User: The target is acyl carrier protein from Paenibacillus.

Target sequence: MNITTIVEDAIRKVLEVPENHPLNEGLLENGINSLRFIQLVIELELQLDIEFSDEYLSEDNLSTITIEEFSNYIINNFGISNQG

Starting minibinder: SESEEEIAREAEEVFEILLRIIEELEEEYPGNPEVAQVADYLERRILRKAEEFEDEGEEGGSEEERRRILRFFYRLARNLPAIFADVEEEERQQ

The two are predicted to dock like this:
Amino acid sequence: MNITTIVEDAIRKVLEVPENHPLNEGLLENGINSLRFIQLVIELELQLDIEFSDEYLSEDNLSTITIEEFSNYIINNFGISNQG
Amino acid sequence: SESEEEIAREAEEVFEILLRIIEELEEEYPGNPEVAQVADYLERRILRKAEEFEDEGEEGGSEEERRRILRFFYRLARNLPAIFADVEEEERQQ
């Protein structure tokens, strides 16, 4: 299971762009604003059968979060290994 | 104790404010499926956390957990304006 790829695909789904749409490093840089972040959380919770922490859901530093950092949060907090 | 009652009162007040804010978002944008999805998710999450808060107020519960839930409510309430702003911006662009 490759968490980064799953996150990238979920981002593309939320943005309604093609599967191969290029992505920037930052969530906000890609257009994941506060509304879309909740949509992204919803998608990933359903796909991975996890629940994001209260702290992360109420996070106010969205402007600085990268895809890598977001993916690492998921890996580190839910015991899911990043397997290529 | 007074501390426990005070925490419970604050939690109830913030909880009701959160639900009212989310309800207002839905009423302002009644045909927006993204708003409906996000509002439904947040309402469900908040209601479940309120239930957990009540459970932790029972004998054997954790005051630290109740304060953590109260902090979650406060932080969420502070972040909801950003969600409103993003919805407004997206509606304006459509």
């Amino acid at each position: 299971m490759n968490i980064t790829t799953i996150v990238e695909d979920a981002i593309r789904k939320v943005l309604e762009v093609p599967e191969n749409h290029p992505l920037n490093e930052g969530l906000l840089e890609n257009g994941i604003n506060s509304l879309r972040f909740i949509q992204l959380v919803i998608e990933l919770e359903l796909q991975l059968d996890i629940e994001f922490s209260d702290e992360y859901l109420s996070e106010d530093n969205l402007s600085t979060i990268t895809i890598e950092e977001f993916s690492n949060y998921i890996i580190n907090n839910f015991g899911i290994s990043n397997q290529g | 104790s007074e501390s426990e009652e005070e925490i419970a009162r604050e939690a109830e007040e913030v909880f009701e404010i959160l639900l009212r804010i989310i309800e207002e978002l839905e009423e302002e944008y009644p045909g927006n499926p993204e708003v409906a999805q996000v509002a439904d998710y947040l309402e469900r999450r908040i209601l479940r956390k309120a239930e957990e808060f009540e459970d932790e107020g029972e004998e054997g519960g954790s005051e630290e957990e109740r304060r953590r839930i109260l902090r979650f409510f406060y932080r969420l309430a502070r972040n909801l304006p950003a969600i409103f702003a993003d919805v407004e911006e997206e509606e304006r662009q459509q």

Advisor: All structures and changes in binding discussed here are computed predictions, unconfirmed by measurement.

User: What's the likely effect of A82M with D86Y?

Advisor: Likely a large loss in binding. On the binder's third helix, Ala82 grazes target Ser34, while Asp86 hydrogen-bonds to that serine and rests against target Asn33. Two bulky replacements may crowd this spot, but the candidate has no reliable placement to show it. The starting sequence remains the working design.

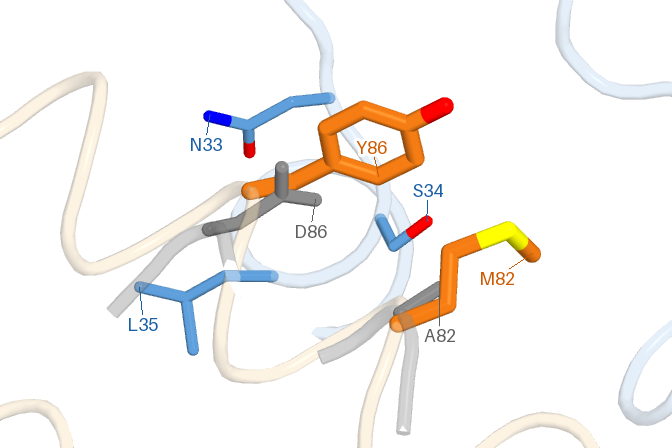
D86Y and A82M overlaid on the earlier pose near target Asn33, Ser34 and Leu35, with old side chains gray, new ones orange and target residues blue. These views use one predicted model apiece and draw its polar contacts as dashes; only those that persist from model to model count as bonds in the text.

User: Is the K49Y and L76Y variant predicted to be the better binder?

Advisor: No, predicted much worse. Binder Lys49 forms a salt bridge with target Asp54, and binder Leu76 brushes target Ser58. The new contacts are uncertain, but tyrosine cannot supply the positive charge, and either ring may fit poorly.

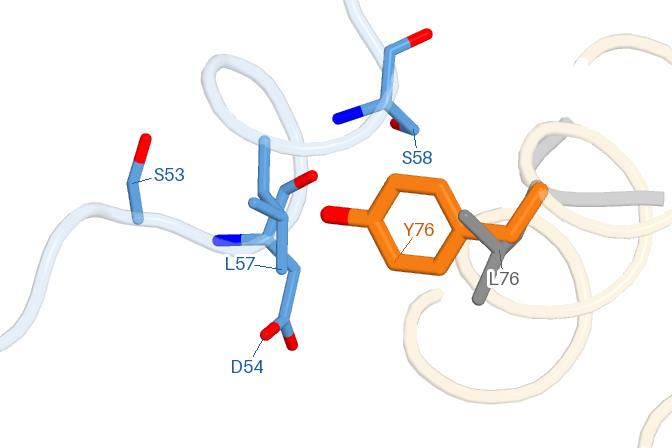
L76Y overlaid on the earlier pose near target Asp54, Leu57 and Ser58.

User: State whether Y41F, R48I and K49I together are favourable or unfavourable for binding.

Advisor: Strongly unfavourable, as modelled. On the binder's second helix, Tyr41 lies against target Ile38, Ile42, Glu45 and Leu57 and hydrogen-bonds to that glutamate. Binder Arg48 and Lys49 pair with target Glu51 and Asp54. No dependable pose emerges, perhaps because all these acids lose polar partners at once.

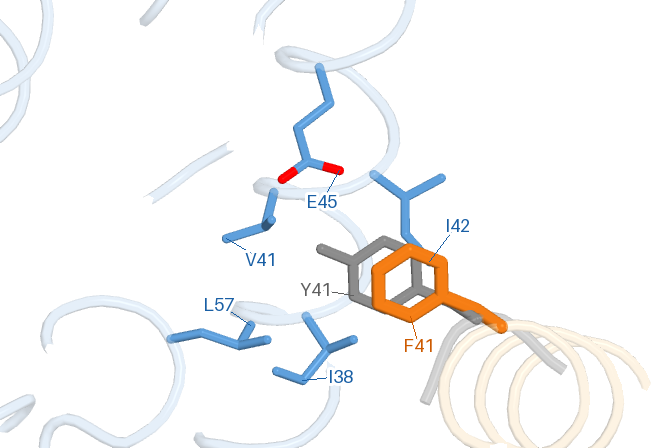
Y41F overlaid on the earlier pose near target Ile38, Ile42, Glu45 and Leu57.

User: Is binding better after Y41R, R68K and D86S, or not?

Advisor: It's predicted to be far worse. The binder gives up the Tyr41 ring and shortens residue 86 beside target Ser34, while its Arg68 has no steady contact to lose. Arginine may suit the hydrophobic patch poorly, though the candidate's placement is unresolved.

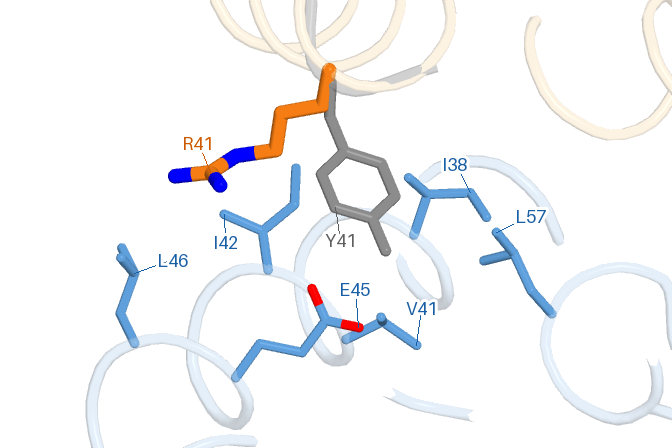
Y41R overlaid on the earlier pose near target Ile38, Ile42, Glu45 and Leu57.

User: What verdict would you give R45F with R75H?

Advisor: Unfavourable; predicted binding falls sharply. Binder Arg45 forms salt bridges with target Glu45, Glu51 and Asp54 and hydrogen-bonds to the target's Phe52 backbone. A phenylalanine side chain can do neither, which may be why no convincing complex appears. Binder Arg75, against target Ser58, changes too, so the effects cannot be separated.

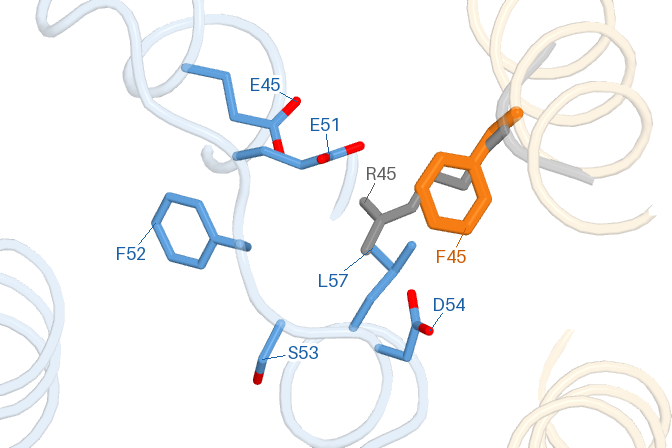
R45F overlaid on the earlier pose near target Glu45, Glu51, Phe52 and Asp54.

User: What's the likely effect of Y41N with N79Y?

Advisor: Likely a steep loss in binding. Asparagine is probably too small and polar to cover the patch beneath binder Tyr41. The other swap replaces binder Asn79, which hydrogen-bonds to the backbone of target Ser58. Where the new side chains settle is unclear.

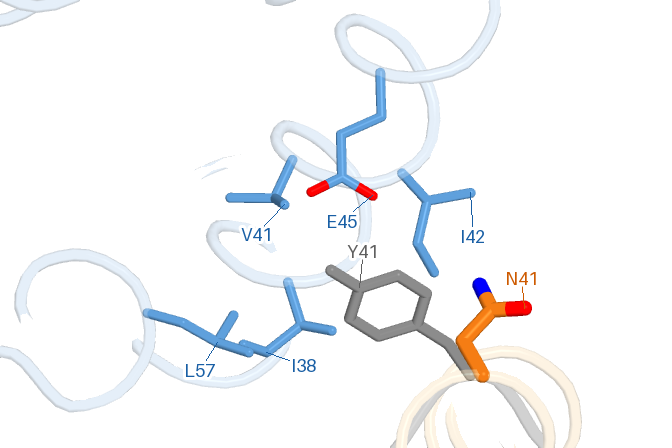
Y41N overlaid on the earlier pose near target Ile38, Ile42 and Leu57.

User: Is the candidate with R48Y and V87A predicted to bind better?

Advisor: No, predicted far worse. Binder Tyr48 finds no lasting contact to replace the salt bridge to target Glu51. Binder Ala87 hardly reaches target Leu35, where valine sits snugly, and the hydrogen bond from binder Glu90 to target Asn33 also goes. Both charge pairing and hydrophobic contact seem to suffer.

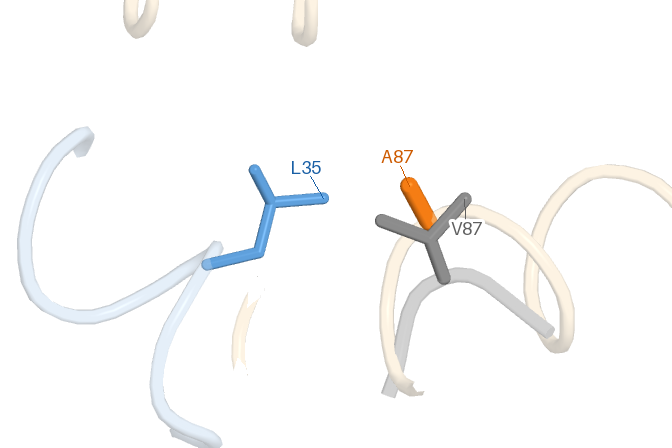
V87A beside target Leu35.

User: Is the combination of R45K, K49L and R75E favourable or unfavourable?

Advisor: Very unfavourable in the prediction. Binder Lys45 keeps the links to target Glu51, Asp54 and Phe52 but loses Glu45 and Leu57, suggesting that lysine cannot span what arginine's broad tip does. Binder Leu49 touches target Asp54 without a salt bridge, and binder Glu75 only skims target Ser58. The binder's Phe72, Asn79 and Glu90 also lose contacts.

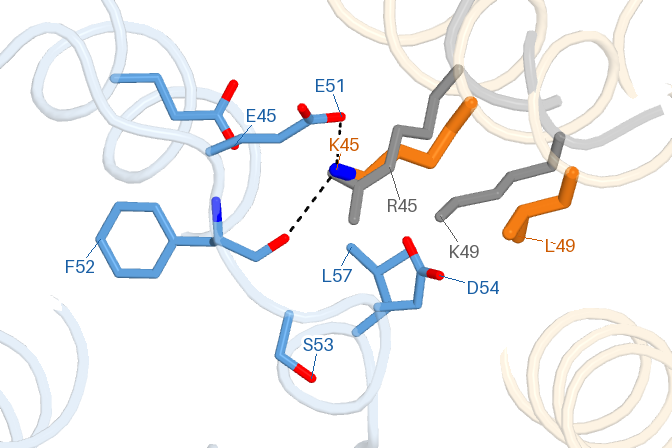
R45K and K49L near target Glu45, Glu51, Asp54 and Leu57.

User: Is binding better after Q37Y and E90K, or not?

Advisor: No, it's expected to be much worse. Binder Tyr37 still meets target Ile42 but lacks glutamine's hydrogen bond to target Gln39. Binder Lys90 loses the hydrogen bond to target Asn33 and the salt bridge to target Arg36, which may now repel it. Some packing by binder Glu34 and Tyr41 disappears too.

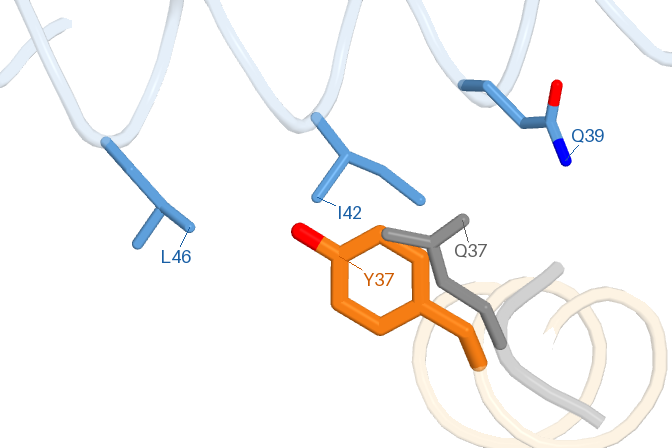
Q37Y near target Gln39, Ile42 and Leu46.

User: What's your verdict on R48P, F72Y and N79K?

Advisor: Unfavourable; computed binding drops a long way. Binder Pro48 loses the salt bridge to target Glu51 and may distort its own helix. Binder Tyr72 keeps target Asp54 but leaves Leu57 and Ser58. Binder Lys79 trades a hydrogen bond to the target's backbone at Ser58 for one at Glu59 and leans on target Leu57, which binder Arg45 no longer covers.

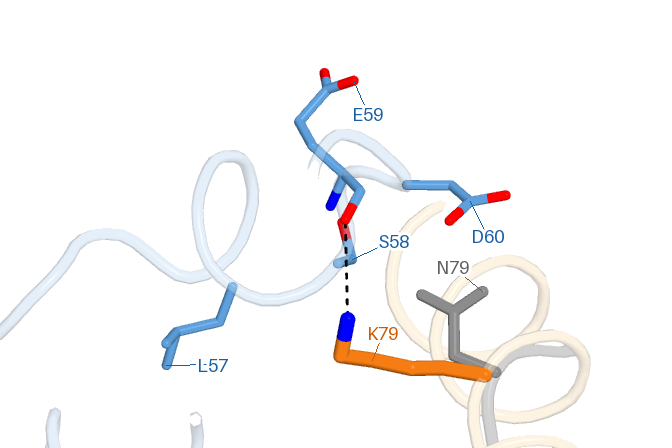
N79K near target Leu57, Ser58, Glu59 and Asp60.

User: What's the likely effect of Y41F with R45K?

Advisor: Likely a large loss in binding. Although both swaps are conservative, the binder sits differently: its Phe41 meets target Gln39, Ile42 and Glu43, and its Lys45 leaves the acidic cluster for target Leu46. The tyrosine hydroxyl, the arginine tip or both may help set the binder's position.

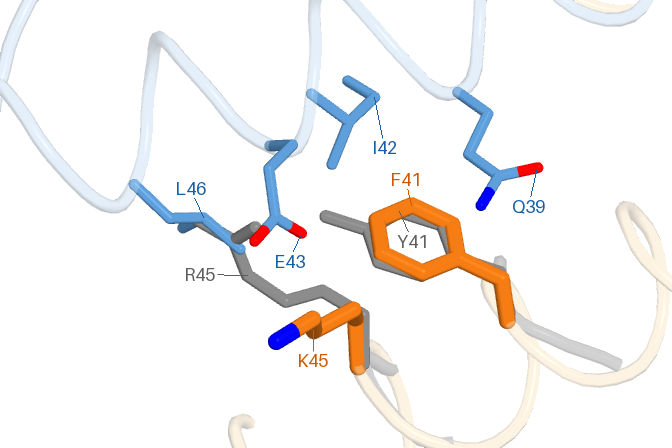
Y41F and R45K near target Gln39, Ile42, Glu43 and Leu46, with the old binder overlaid on the new pose.

User: Is the Y41W and R68S variant predicted to be the better binder?

Advisor: No, predicted much worse. Binder Arg68 has no stable partner in the working design, so suspicion falls on binder position 41. Tryptophan is aromatic but larger, and lacks the hydroxyl suited to target Glu45. Without a trustworthy pose, that explanation is tentative.

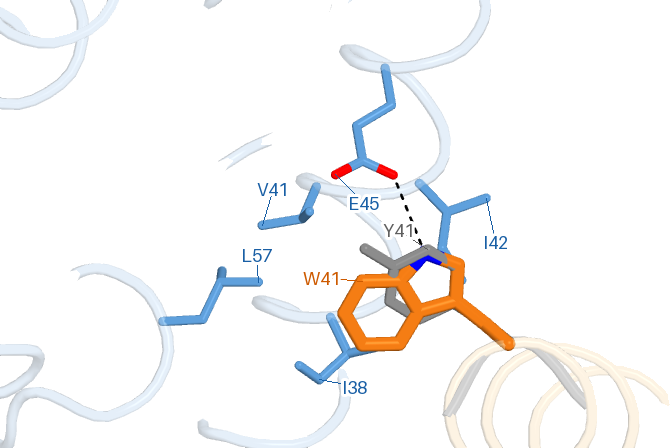
Y41W near target Ile38, Ile42, Glu45 and Leu57.

User: State whether Y41R, I83V and D86F together are favourable or unfavourable.

Advisor: Heavily unfavourable, by prediction. The binder again loses its Tyr41 ring, while Ile83 shrinks and Asp86 becomes bulky and nonpolar, both beside target Ser34. The candidate cannot be placed with confidence, and no single swap can be blamed.

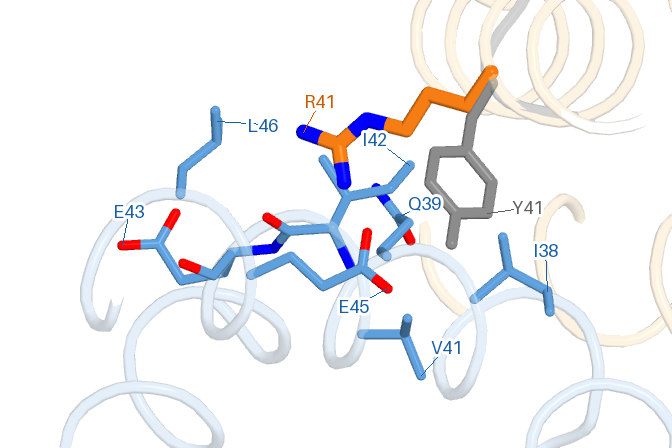
Y41R overlaid on the earlier pose near target Ile38, Ile42 and Glu45.

User: Is binding better after R48M and E90Q, or not?

Advisor: It's modelled as far worse. Binder Arg48 and Glu90 form salt bridges with target Glu51 and Arg36, respectively. The replacements are long but neutral, so the charges probably matter, although the new contacts are unresolved.

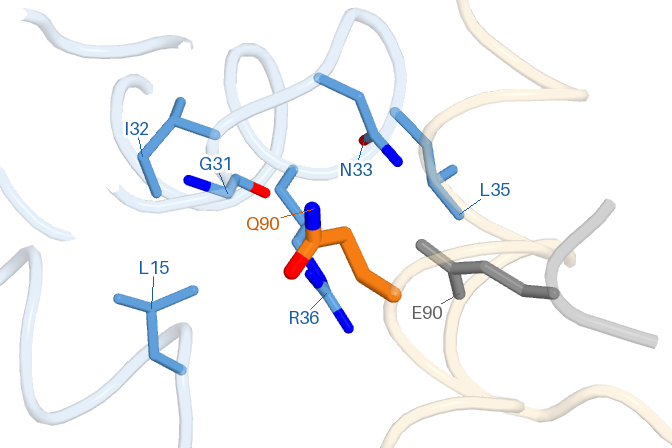
E90Q overlaid on the earlier pose near target Asn33, Leu35 and Arg36.

User: What verdict would you give E34D with R75S?

Advisor: Favourable; predicted binding goes up. Binder Glu34 touches target Gln39 but lies near the like charge of target Glu16. The shorter Asp34 avoids that, adds a hydrogen bond to Gln39 and forms a salt bridge with target Arg36. Binder Ser75 keeps only faint contact with target Ser58. Relief of repulsion is a plausible cause, though neither swap is tested alone. Both enter the working design.

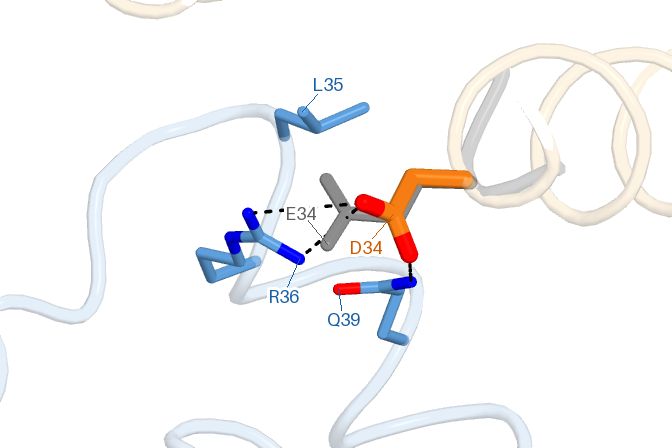
E34D near target Leu35, Arg36 and Gln39.

User: What's the likely effect of adding Q37Y, F72L and E90D?

Advisor: Likely a major loss in binding. Binder Asp90 preserves the links to target Asn33 and Arg36, but binder Tyr37 drops the hydrogen bond to target Gln39, and binder Leu72 leaves target Leu57 and Ser58. The binder's Asp34 also parts from Arg36, and its Tyr41 from Leu57. Closer contact between binder Leu76 and target Ser58 apparently cannot compensate.

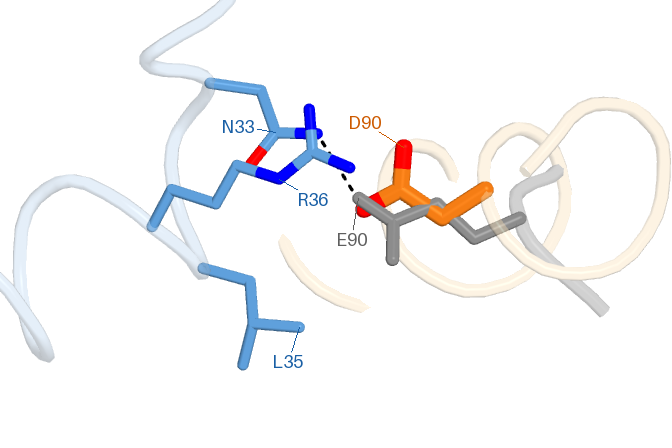
E90D near target Asn33, Leu35 and Arg36.

User: Is the candidate with D34N and D86A predicted to bind better?

Advisor: No, predicted comparable, so neither swap is kept. Binder Asn34 holds target Gln39 without the salt bridge to target Arg36. Binder Ala86 still touches target Asn33 but loses the hydrogen bond to target Ser34, and binder Asn79 loses its own to target Ser58. These links seem dispensable here.

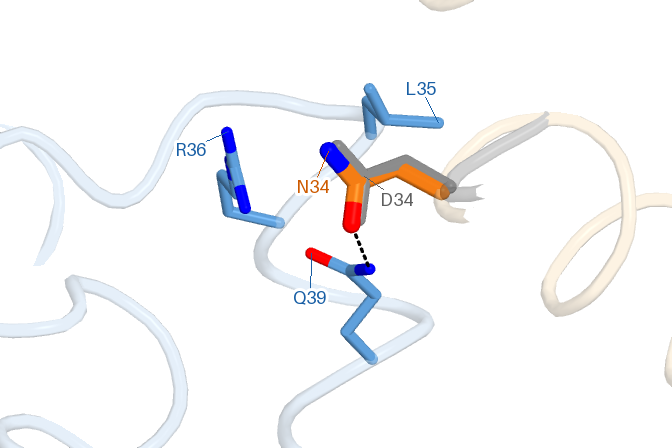
D34N near target Leu35, Arg36 and Gln39.

User: Are K49R, L76M and A82Q together favourable or unfavourable?

Advisor: Favourable, as predicted. Binder Arg49 keeps lysine's salt bridge to target Asp54 and also reaches Glu51. Where leucine only brushes target Ser58, binder Met76 settles against it and Leu57. Binder Gln82 turns a glancing contact with target Ser34 into a hydrogen bond through its own backbone, and binder Asp34, Leu42 and Ile83 gain contacts too. Any of the swaps could contribute, and all join the working design.

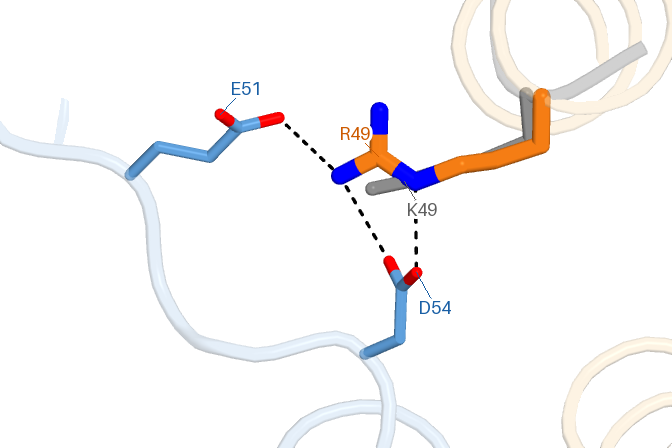
K49R near target Glu51 and Asp54.

User: Is binding better after F15H, A77E and P81R, or not?

Advisor: Not better; predicted about the same. None of these binder positions steadily touches the target, before or after. Elsewhere, binder Arg78 gains a salt bridge to target Asp60, binder Phe72 leaves target Ser58, and binder Asn79 and Gln82 rearrange their contacts. These shifts may cancel out, and the working design stays as it is.

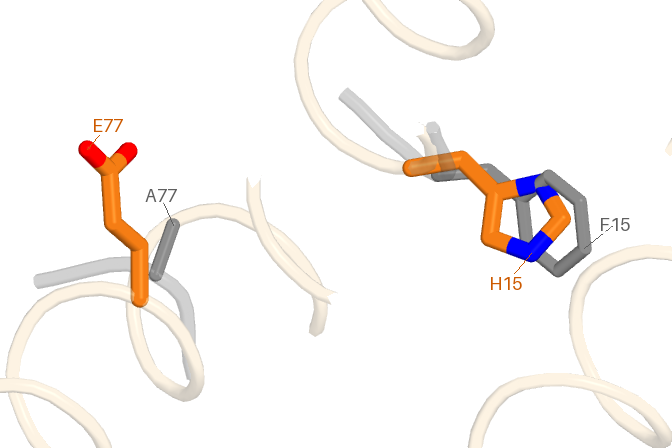
F15H and A77E, with no target residue close enough to be drawn.

User: Which design comes out best overall?

Advisor: The one carrying E34D, K49R, R75S, L76M and A82Q. It is predicted to bind far better than the start, with a confidently modelled interface.

Final sequence: SESEEEIAREAEEVFEILLRIIEELEEEYPGNPDVAQVADYLERRILRRAEEFEDEGEEGGSEEERRRILRFFYSMARNLPQIFADVEEEERQQ

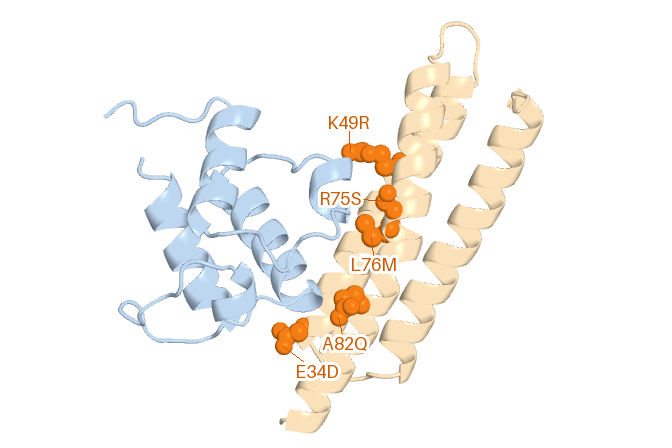
The whole final complex, with the target pale blue, the binder pale orange and side chains that differ from the start as orange spheres.

User: What does this target want from a binder?

Advisor: On the binder's second helix, the predictions favour Tyr41, whose ring covers target Ile38, Ile42 and Leu57 while its hydroxyl can reach Glu45. Binder Val38 and Leu42 extend that hydrophobic contact. Arginines at binder positions 45, 48 and 49 suit the target's acidic cluster of Glu45, Glu51 and Asp54. Target Gln39 takes hydrogen bonds from binder Gln37 and a short polar residue at 34, either aspartate or asparagine.

On the third helix, they favour hydrophobic side chains: Phe72 and Met76 against target Leu57 and Ser58, and Ile83 and Val87 against target Leu35. An acid at binder position 90 pairs with target Arg36, and in the final model binder Arg68 reaches target Asp54 and Glu55. Binder positions 75 and 86 can accept small residues.

The predictions argue against replacing binder Tyr41 or Arg45, removing the charges at 48, 49 or 90, or putting aromatic rings at 37 or 86. Because every candidate combines swaps, these are patterns across candidates, and the cost of each swap alone remains uncertain.